The target was the DUF6881 domain-containing protein from Oscillospiraceae, with the sequence MQYYMIEWDHEEEDEPWKLYLELDSRGCPRRKVEVFRVGVYQSFDDLDEPPTDPRQAAGSEGNVTALNRVQFDDVWEQSRQMPDGFMGMFF
The starting binder, a three-helix minibinder of 93 residues, had the sequence SEEERVERLWREIRALAMEVQEIAAEGSSEADQRRVLDLLIRIRDKVREIIGTGYAEDEEERRRLRTIDGYLAEMIEKAEKALEIMKRRRERQ

Here is the predicted structure of the unmutated complex.
Amino acid sequence: MQYYMIEWDHEEEDEPWKLYLELDSRGCPRRKVEVFRVGVYQSFDDLDEPPTDPRQAAGSEGNVTALNRVQFDDVWEQSRQMPDGFMGMFF
Amino acid sequence: SEEERVERLWREIRALAMEVQEIAAEGSSEADQRRVLDLLIRIRDKVREIIGTGYAEDEEERRRLRTIDGYLAEMIEKAEKALEIMKRRRERQ
Repeated sequence: MQYYMIEWDHEEEDEPWKLYLELDSRGCPRRKVEVFRVGVYQSFDDLDEPPTDPRQAAGSEGNVTALNRVQFDDVWEQSRQMPDGFMGMFF
Repeated sequence: SEEERVERLWREIRALAMEVQEIAAEGSSEADQRRVLDLLIRIRDKVREIIGTGYAEDEEERRRLRTIDGYLAEMIEKAEKALEIMKRRRERQ
């Protein structure tokens, strides 16, 4: 698996400003996390997508950073949980 | 009694919060996120019902309830924005 983060310098509400990718050896995405300016994370697994070239996906305005699995997994786990302290409000 | 009503409301809130936590841990589909939003709204309605009873014993508990209400409002707003983003992107595809 190879891991990347793409970031863009835009303020559009409906488009991610960060995209985290987990790619297999063929370049096919296995997990993705999209981060939006309003602080929303959207995570995706069970993907059936063709190979992705991170540099092409970033386009002229995007900045690509290589990640390791720990860095990706931290973001993945953050996208899959309620904010810290949620349960403590009620228990 | 009013005390019994407030105790029942807290039990219901806790059950709903456990359901939210279970969904958040297992999935991120649009349907899952809509269910979480619905559950958060129901939790907030019950918290606001507790506030409306005036049952809170002291100022510290009243402040805590207002803090919980505000935090739930913020989570609901974020969940609504997330769902709207998913809807707009699905419709563009």
Every structure, contact and effect on binding described here was computed by a prediction model and never measured, so the outcomes are best read as reasonable estimates.

The first design carried the replacement E61L, in the third helix of the binder. Scored against the target, it showed no change in predicted affinity, and the starting binder remained the template. E61 had no lasting contact with the target, and neither did L61. The replacement removed a negative charge and added a greasy side chain, but at a position that did not reach the interface. The neutral result probably reflects that distance, and it says little about which chemistry the target prefers.

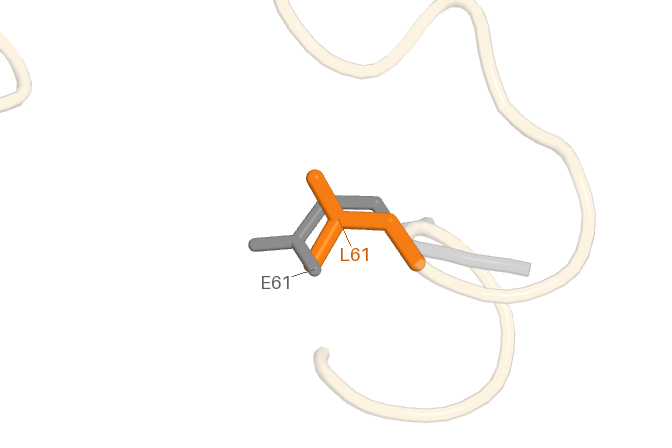
Close-up of E61L in the binder, with the old side chain in gray and the new one in orange; no target residue lies close enough to be drawn. Dashes in these pictures mark polar contacts in a single prediction; the text follows the consensus of the predictions, so the two can differ.

The next design carried E26D, near the end of the binder's first helix. Its predicted affinity for the target was seemingly the same as that of the template, which was kept. E26 had made only marginal contact with the target's R80, and D26 did likewise. Aspartate is one carbon shorter than glutamate but bears the same negative charge, so the replacement preserved whatever weak attraction to R80 existed. With so little contact on either side of the change, a neutral outcome was unsurprising.

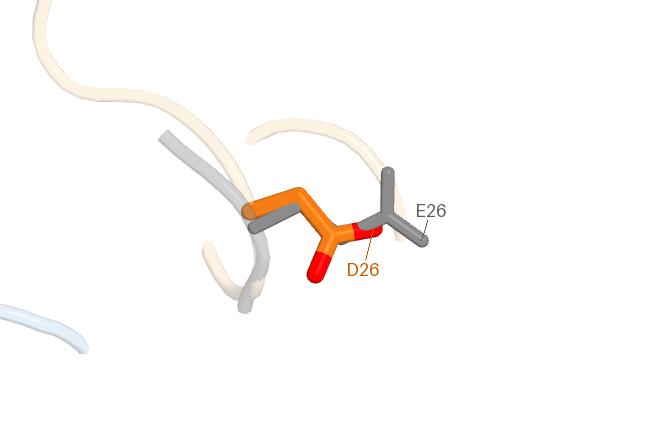
Close-up of E26D in the binder; no target residue lies close enough to be drawn.

K78F lay in the third helix. Under this replacement, interaction with the target was predicted to be unaffected, and the template stood. K78 had only grazed the target's V38 and V40, whereas F78 packed against G39 and V40. Elsewhere, the binder's R92 gained a salt bridge with the target's D14. The aromatic ring thus made more contact than the lysine had, without any predicted benefit. The contacts alone do not explain why; one possibility is that the added packing was offset by the loss of a charged, well-solvated side chain.

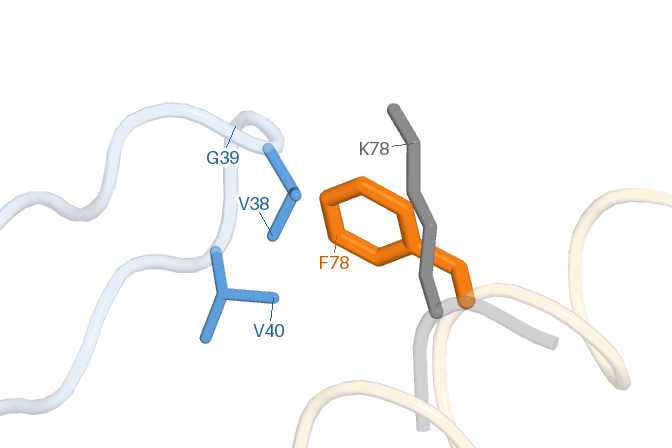
Close-up of K78F in the binder, with the target's V38, G39 and V40.

Three replacements were then made together: R14Y in the first helix, S28N in the loop after it, and L72I in the third helix. The combination was predicted to make the binder bind the target worse, and it was not carried forward. In the template, R14 had hydrogen-bonded to the backbone of the target's F90 and packed on F90 and F91. Y14 lost that hydrogen bond and the contact with F90, touching M87 and F91 instead. N28 kept both of the hydrogen bonds that S28 had made to the target's S43, one to its backbone, and I72 still packed on F90. Further away, R89 lost its packing on the target's F36. The changes at position 14 were the most visible, and losing a polar partner for the F90 backbone may have contributed, but the three replacements were not separated.

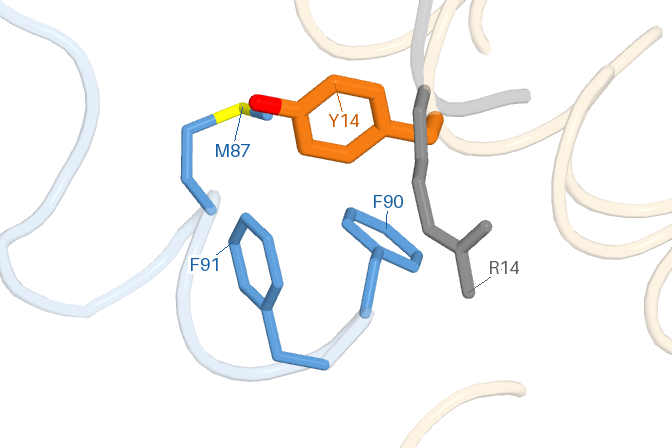
Close-up of R14Y in the binder, with the target's M87, F90 and F91.

M75L, in the third helix, was tested alone. The grip of this variant on the target was predicted to tighten, and it became the new template. Both M75 and L75 packed on the target's P83 and F86, so the direct contacts did not change in kind. Leucine is branched and less flexible than methionine, and may therefore have paid a smaller cost for being held against this hydrophobic patch. In the same model, the side chain of the binder's Q21 gained a hydrogen bond to the backbone of the target's M82.

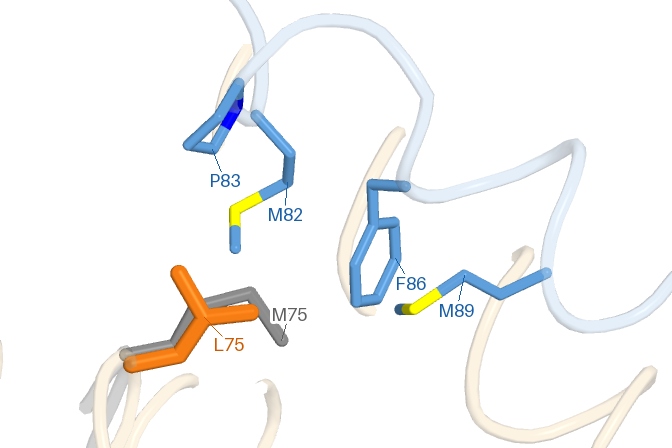
Close-up of M75L in the binder, with the target's M82, P83, F86 and M89.

R88Q changed a charged residue near the end of the third helix. Scored against the target, the design showed a loss in predicted affinity, and the template was retained. R88 had packed on the target's D14 and formed a salt bridge with it; Q88 scarcely reached D14. Glutamine is polar but uncharged, so it could not replace the salt bridge, which is the likeliest reason for the loss. Two hydrogen bonds also disappeared: that from Q21 to the backbone of the target's M82, and one between the binder's backbone at E26 and the target's R80.

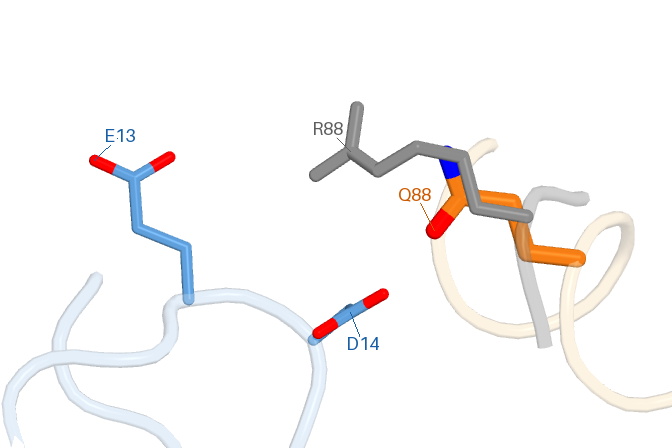
Close-up of R88Q in the binder, with the target's E13 and D14.

R14K returned to position 14 in the first helix, this time as a single replacement. Its predicted affinity for the target was seemingly the same as that of the template, which stayed in place. In the current template, R14 packed on the target's F90 and F91, and K14 kept both contacts. Lysine retains the positive charge and a long aliphatic stretch that can lie against aromatic rings. Those shared features may be why the exchange was tolerated.

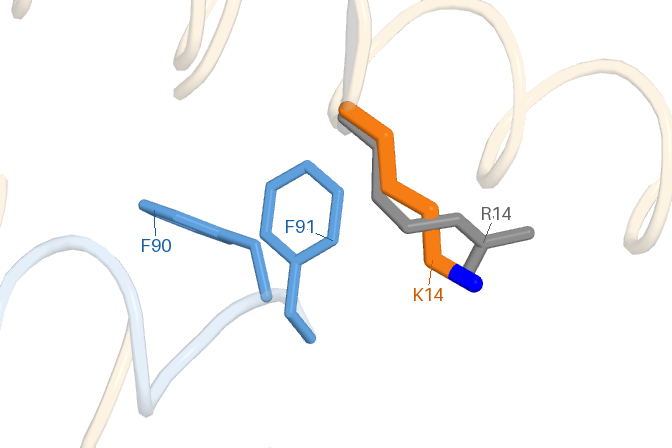
Close-up of R14K in the binder, with the target's F90 and F91.

G27E placed a charged side chain in the loop between the first and second helices. Under this replacement, interaction with the target was predicted to be disfavoured, and the design was set aside. G27 had made only slight contact with the target's R80. E27 instead brought a negative charge close to the target's D45, and repulsion between the two probably counted against it. The side-chain hydrogen bond from S28 to the backbone of the target's S43 was lost, as were the bond from Q21 to the backbone of M82 and the packing of M86 on Q42.

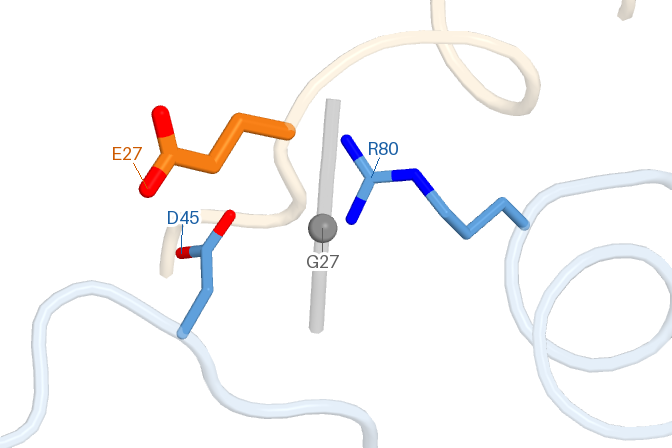
Close-up of G27E in the binder, with the target's D45 and R80.

The following design combined I68H, L75R and M86F, all in the third helix. Together they were predicted to make the binder bind the target worse, and none was kept. H68 still packed on the target's M89 and F90, as I68 had, and added a hydrogen bond to the backbone of M89, but R64 lost its own hydrogen bond there. R75 kept P83 and gave up F86. F86 of the binder packed on the target's F36 as well as on Q42, the only one of the two that M86 had touched. Placing a charge at position 75, against a hydrophobic patch, was plausibly unfavourable, though the combined result cannot be assigned to any one replacement.

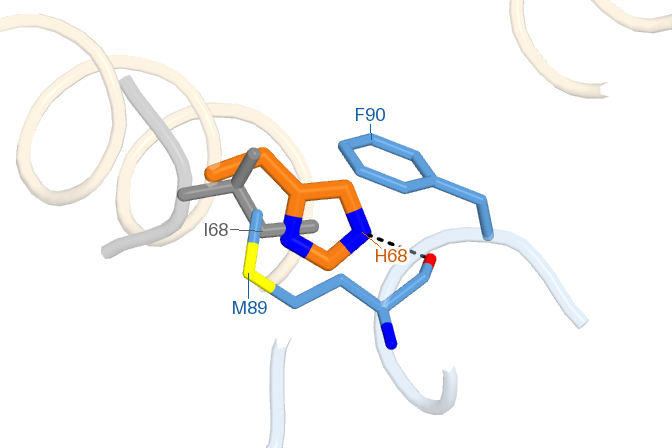
Close-up of I68H in the binder, with the target's M89 and F90.

I13L was a conservative replacement in the first helix. The grip of this variant on the target was predicted neither to tighten nor to loosen, and the template was unchanged. Both I13 and L13 packed on the target's F90. The two side chains are isomers, equal in size and equally hydrophobic, so either could apparently cover part of this aromatic ring.

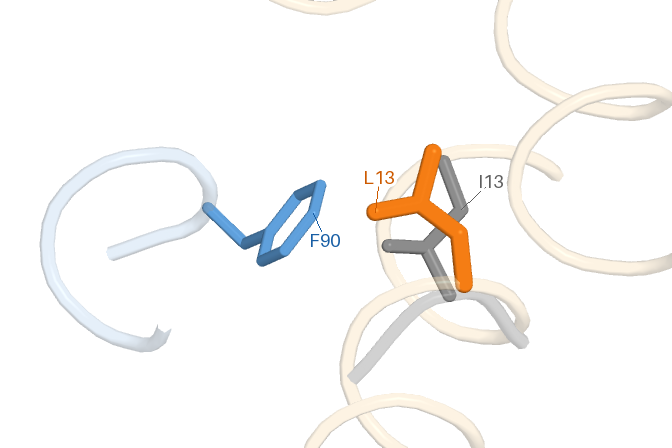
Close-up of I13L in the binder, with the target's F90.

A17D and M18A in the first helix were combined with R88K in the third. Scored against the target, the design showed a large loss in predicted affinity, and it was rejected. In the template, A17 packed on the target's F86, M87 and F90, M18 packed on F91, and R88 held its salt bridge with D14. The model could not place the altered binder on the target with any confidence, so no new contacts can be described. A negative charge at position 17, among hydrophobic target residues, would be expected to be costly, but the separate contributions remain unknown.

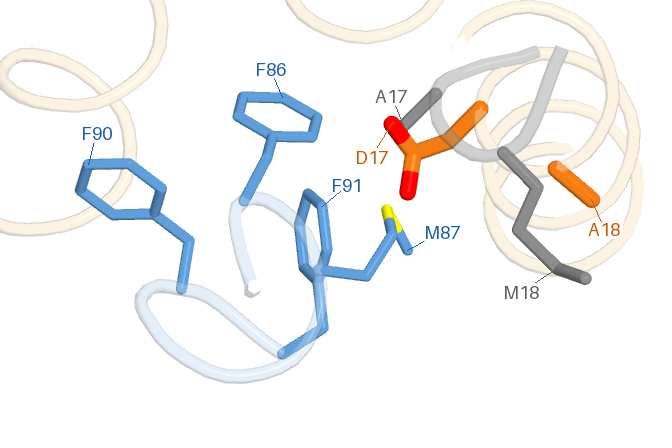
Close-up of A17D and M18A in the binder, with the target's F86, M87, F90 and F91.

A24S altered a small residue towards the end of the first helix. Its predicted affinity for the target was seemingly lower than that of the template, which was kept. A24 and S24 both packed on the target's Q81 and M82, and L75 even gained contact with M82. The contact lists therefore do not account for the loss. Serine is close to alanine in size but adds a polar hydroxyl group, which may have suited the surface beside M82 less well.

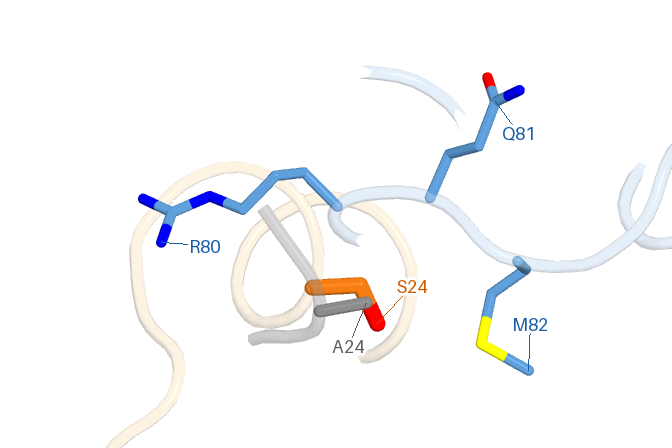
Close-up of A24S in the binder, with the target's R80, Q81 and M82.

R14L and A24Q in the first helix were joined with I68F in the third. Under these replacements, interaction with the target was predicted to be disfavoured, and the template remained. L14 kept the target's F90 but lost F91. Q24 still packed on Q81 and M82, and F68 on M89 and F90. Other binder residues lost ground: M18 no longer touched F91, L72 no longer touched F90, and R64 lost its hydrogen bond to the backbone of M89. The loss of positive charge at position 14 and the added polarity at position 24 may both have mattered, but the design does not distinguish them.

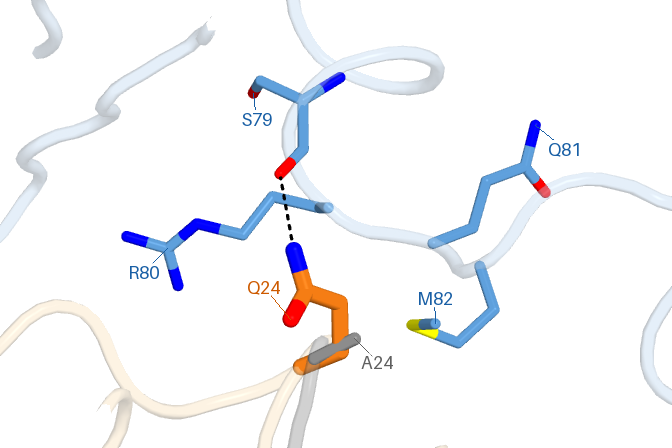
Close-up of A24Q in the binder, with the target's S79, R80, Q81 and M82.

A24V tested position 24 alone once more. This replacement was predicted to make the binder bind the target better, and it was carried into the template. V24 kept the packing of A24 on the target's Q81 and M82 and extended it to R80, while L75 gained contact with M82. A backbone hydrogen bond between the binder's A25 and R80 was lost in this model. The larger, wholly hydrophobic side chain probably covered more of the surface around M82 without introducing a polar group.

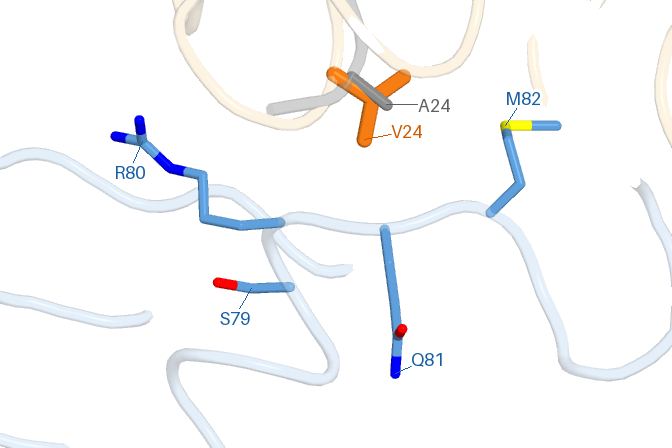
Close-up of A24V in the binder, with the target's S79, R80, Q81 and M82.

V20T lay one turn earlier in the same helix. The grip of this variant on the target was predicted to stay as it was, and the template was not replaced. V20 and T20 both packed on the target's M82 and F86, although L75 lost its contact with M82. Threonine matches valine closely in shape and differs by one hydroxyl group, so the similar size may have been enough to preserve the fit.

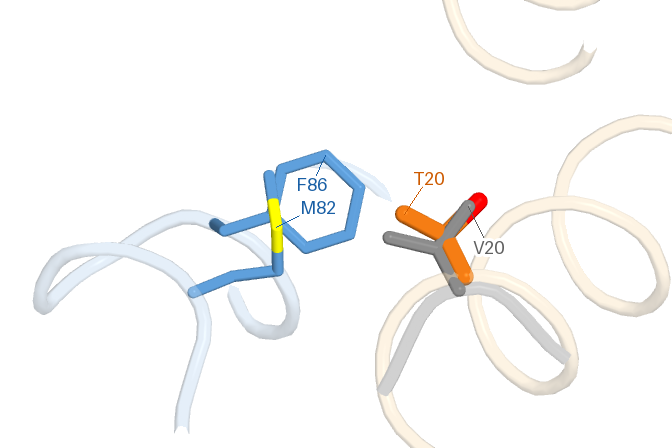
Close-up of V20T in the binder, with the target's M82 and F86.

Q33A was made in the second helix. Scored against the target, the design showed no change in predicted affinity, and the template stood. Neither Q33 nor A33 held a lasting contact with the target. A salt bridge between the binder's R92 and the target's D14 was absent from the new model, with no predicted penalty. Shortening a side chain that did not take part in the interface appeared to have little consequence.

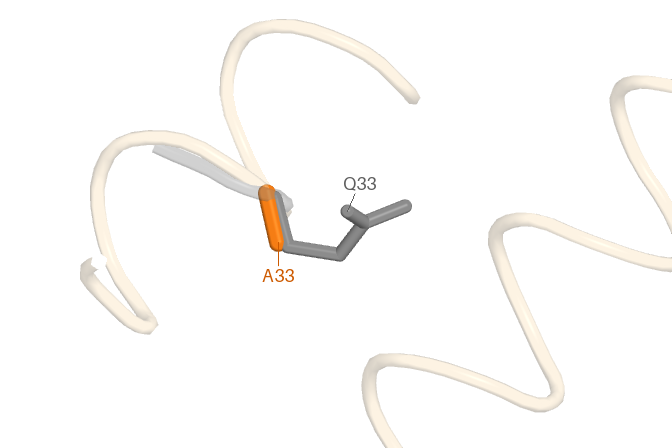
Close-up of Q33A in the binder; no target residue lies close enough to be drawn.

Y71T, K78L and R89K were introduced together in the third helix. The predicted affinity of this variant for the target was seemingly higher than that of the template, and all three replacements were carried forward. T71 kept the packing of Y71 on the target's M89 but gave up F86. L78 packed on V40, which K78 had only brushed. K89 preserved the salt bridge of R89 with E34 and gained a hydrogen bond to Q42, while losing the packing on F36. I68 lost its contact with F90, and R92 its salt bridge with D14. Hydrophobic contact with V40 and the retained positive charge near E34 are plausible contributors, but the gain belongs to the set.

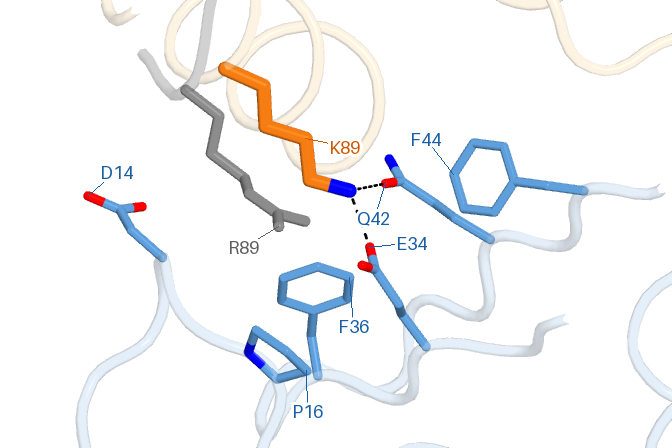
Close-up of R89K in the binder, with the target's D14, P16, E34, F36, Q42 and F44.

E3K reversed a charge near the start of the first helix. It was predicted to make the binder bind the target no differently, and the template was left as it was. Neither E3 nor K3 formed a lasting contact with the target, so even a full reversal of charge had no predicted effect from this distance.

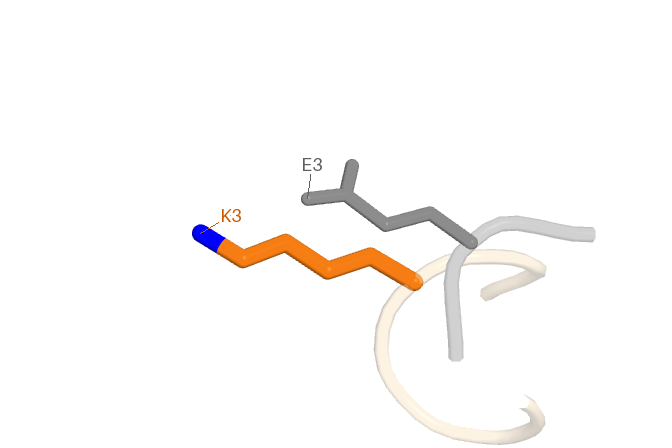
Close-up of E3K in the binder; no target residue lies close enough to be drawn.

The best design overall was therefore the one carrying A24V, Y71T, M75L, K78L and R89K, predicted to bind far better than the starting binder, with the sequence SEEERVERLWREIRALAMEVQEIVAEGSSEADQRRVLDLLIRIRDKVREIIGTGYAEDEEERRRLRTIDGTLAELIELAEKALEIMKRKRERQ

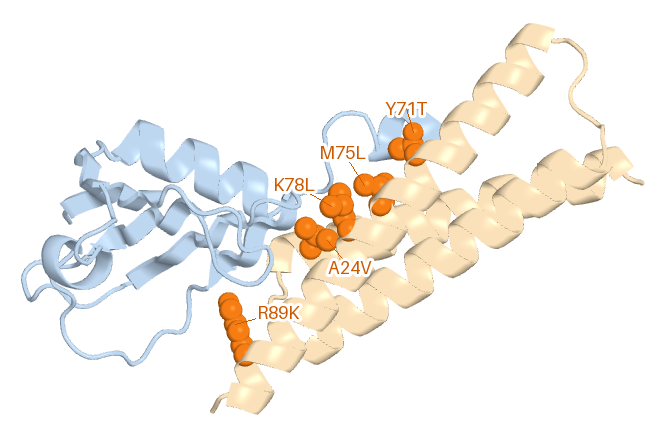
The whole final complex, with the target in pale blue, the binder in pale orange, and the side chains that differ from the start shown as orange spheres.

Taken together, the predictions favoured a binder that covers the target's hydrophobic surface around M82, F86, M87, F90 and F91 with closely fitted, mostly hydrophobic side chains. W10, I13, A17, M18, V20, I43 and L72 supplied much of this cover; leucine served as well as isoleucine at position 13, and threonine as well as valine at position 20. Position 75 favoured leucine over methionine, and arginine there appeared only in a losing combination. Position 24 favoured valine over alanine, whereas serine was worse and glutamine occurred only in a design that lost.

Around this surface, the predictions favoured a few well-placed polar and charged groups. Position 14 accepted arginine or lysine beside F90 and F91, while tyrosine and leucine were each part of weaker combinations. Arginine at position 88 appeared to matter for its salt bridge with D14, since glutamine alone was worse. A positive charge at position 89 suited E34, with lysine present in the best design. R64 reached the backbone of M89, although its own replacement was never tested.

The predictions counted against a negative charge in the loop near D45, and probably against charge placed within the hydrophobic surface, as at positions 17 and 75, though those two cases were confounded by other replacements. Changes at positions 3, 33 and 61, which lay away from the target, brought no predicted gain.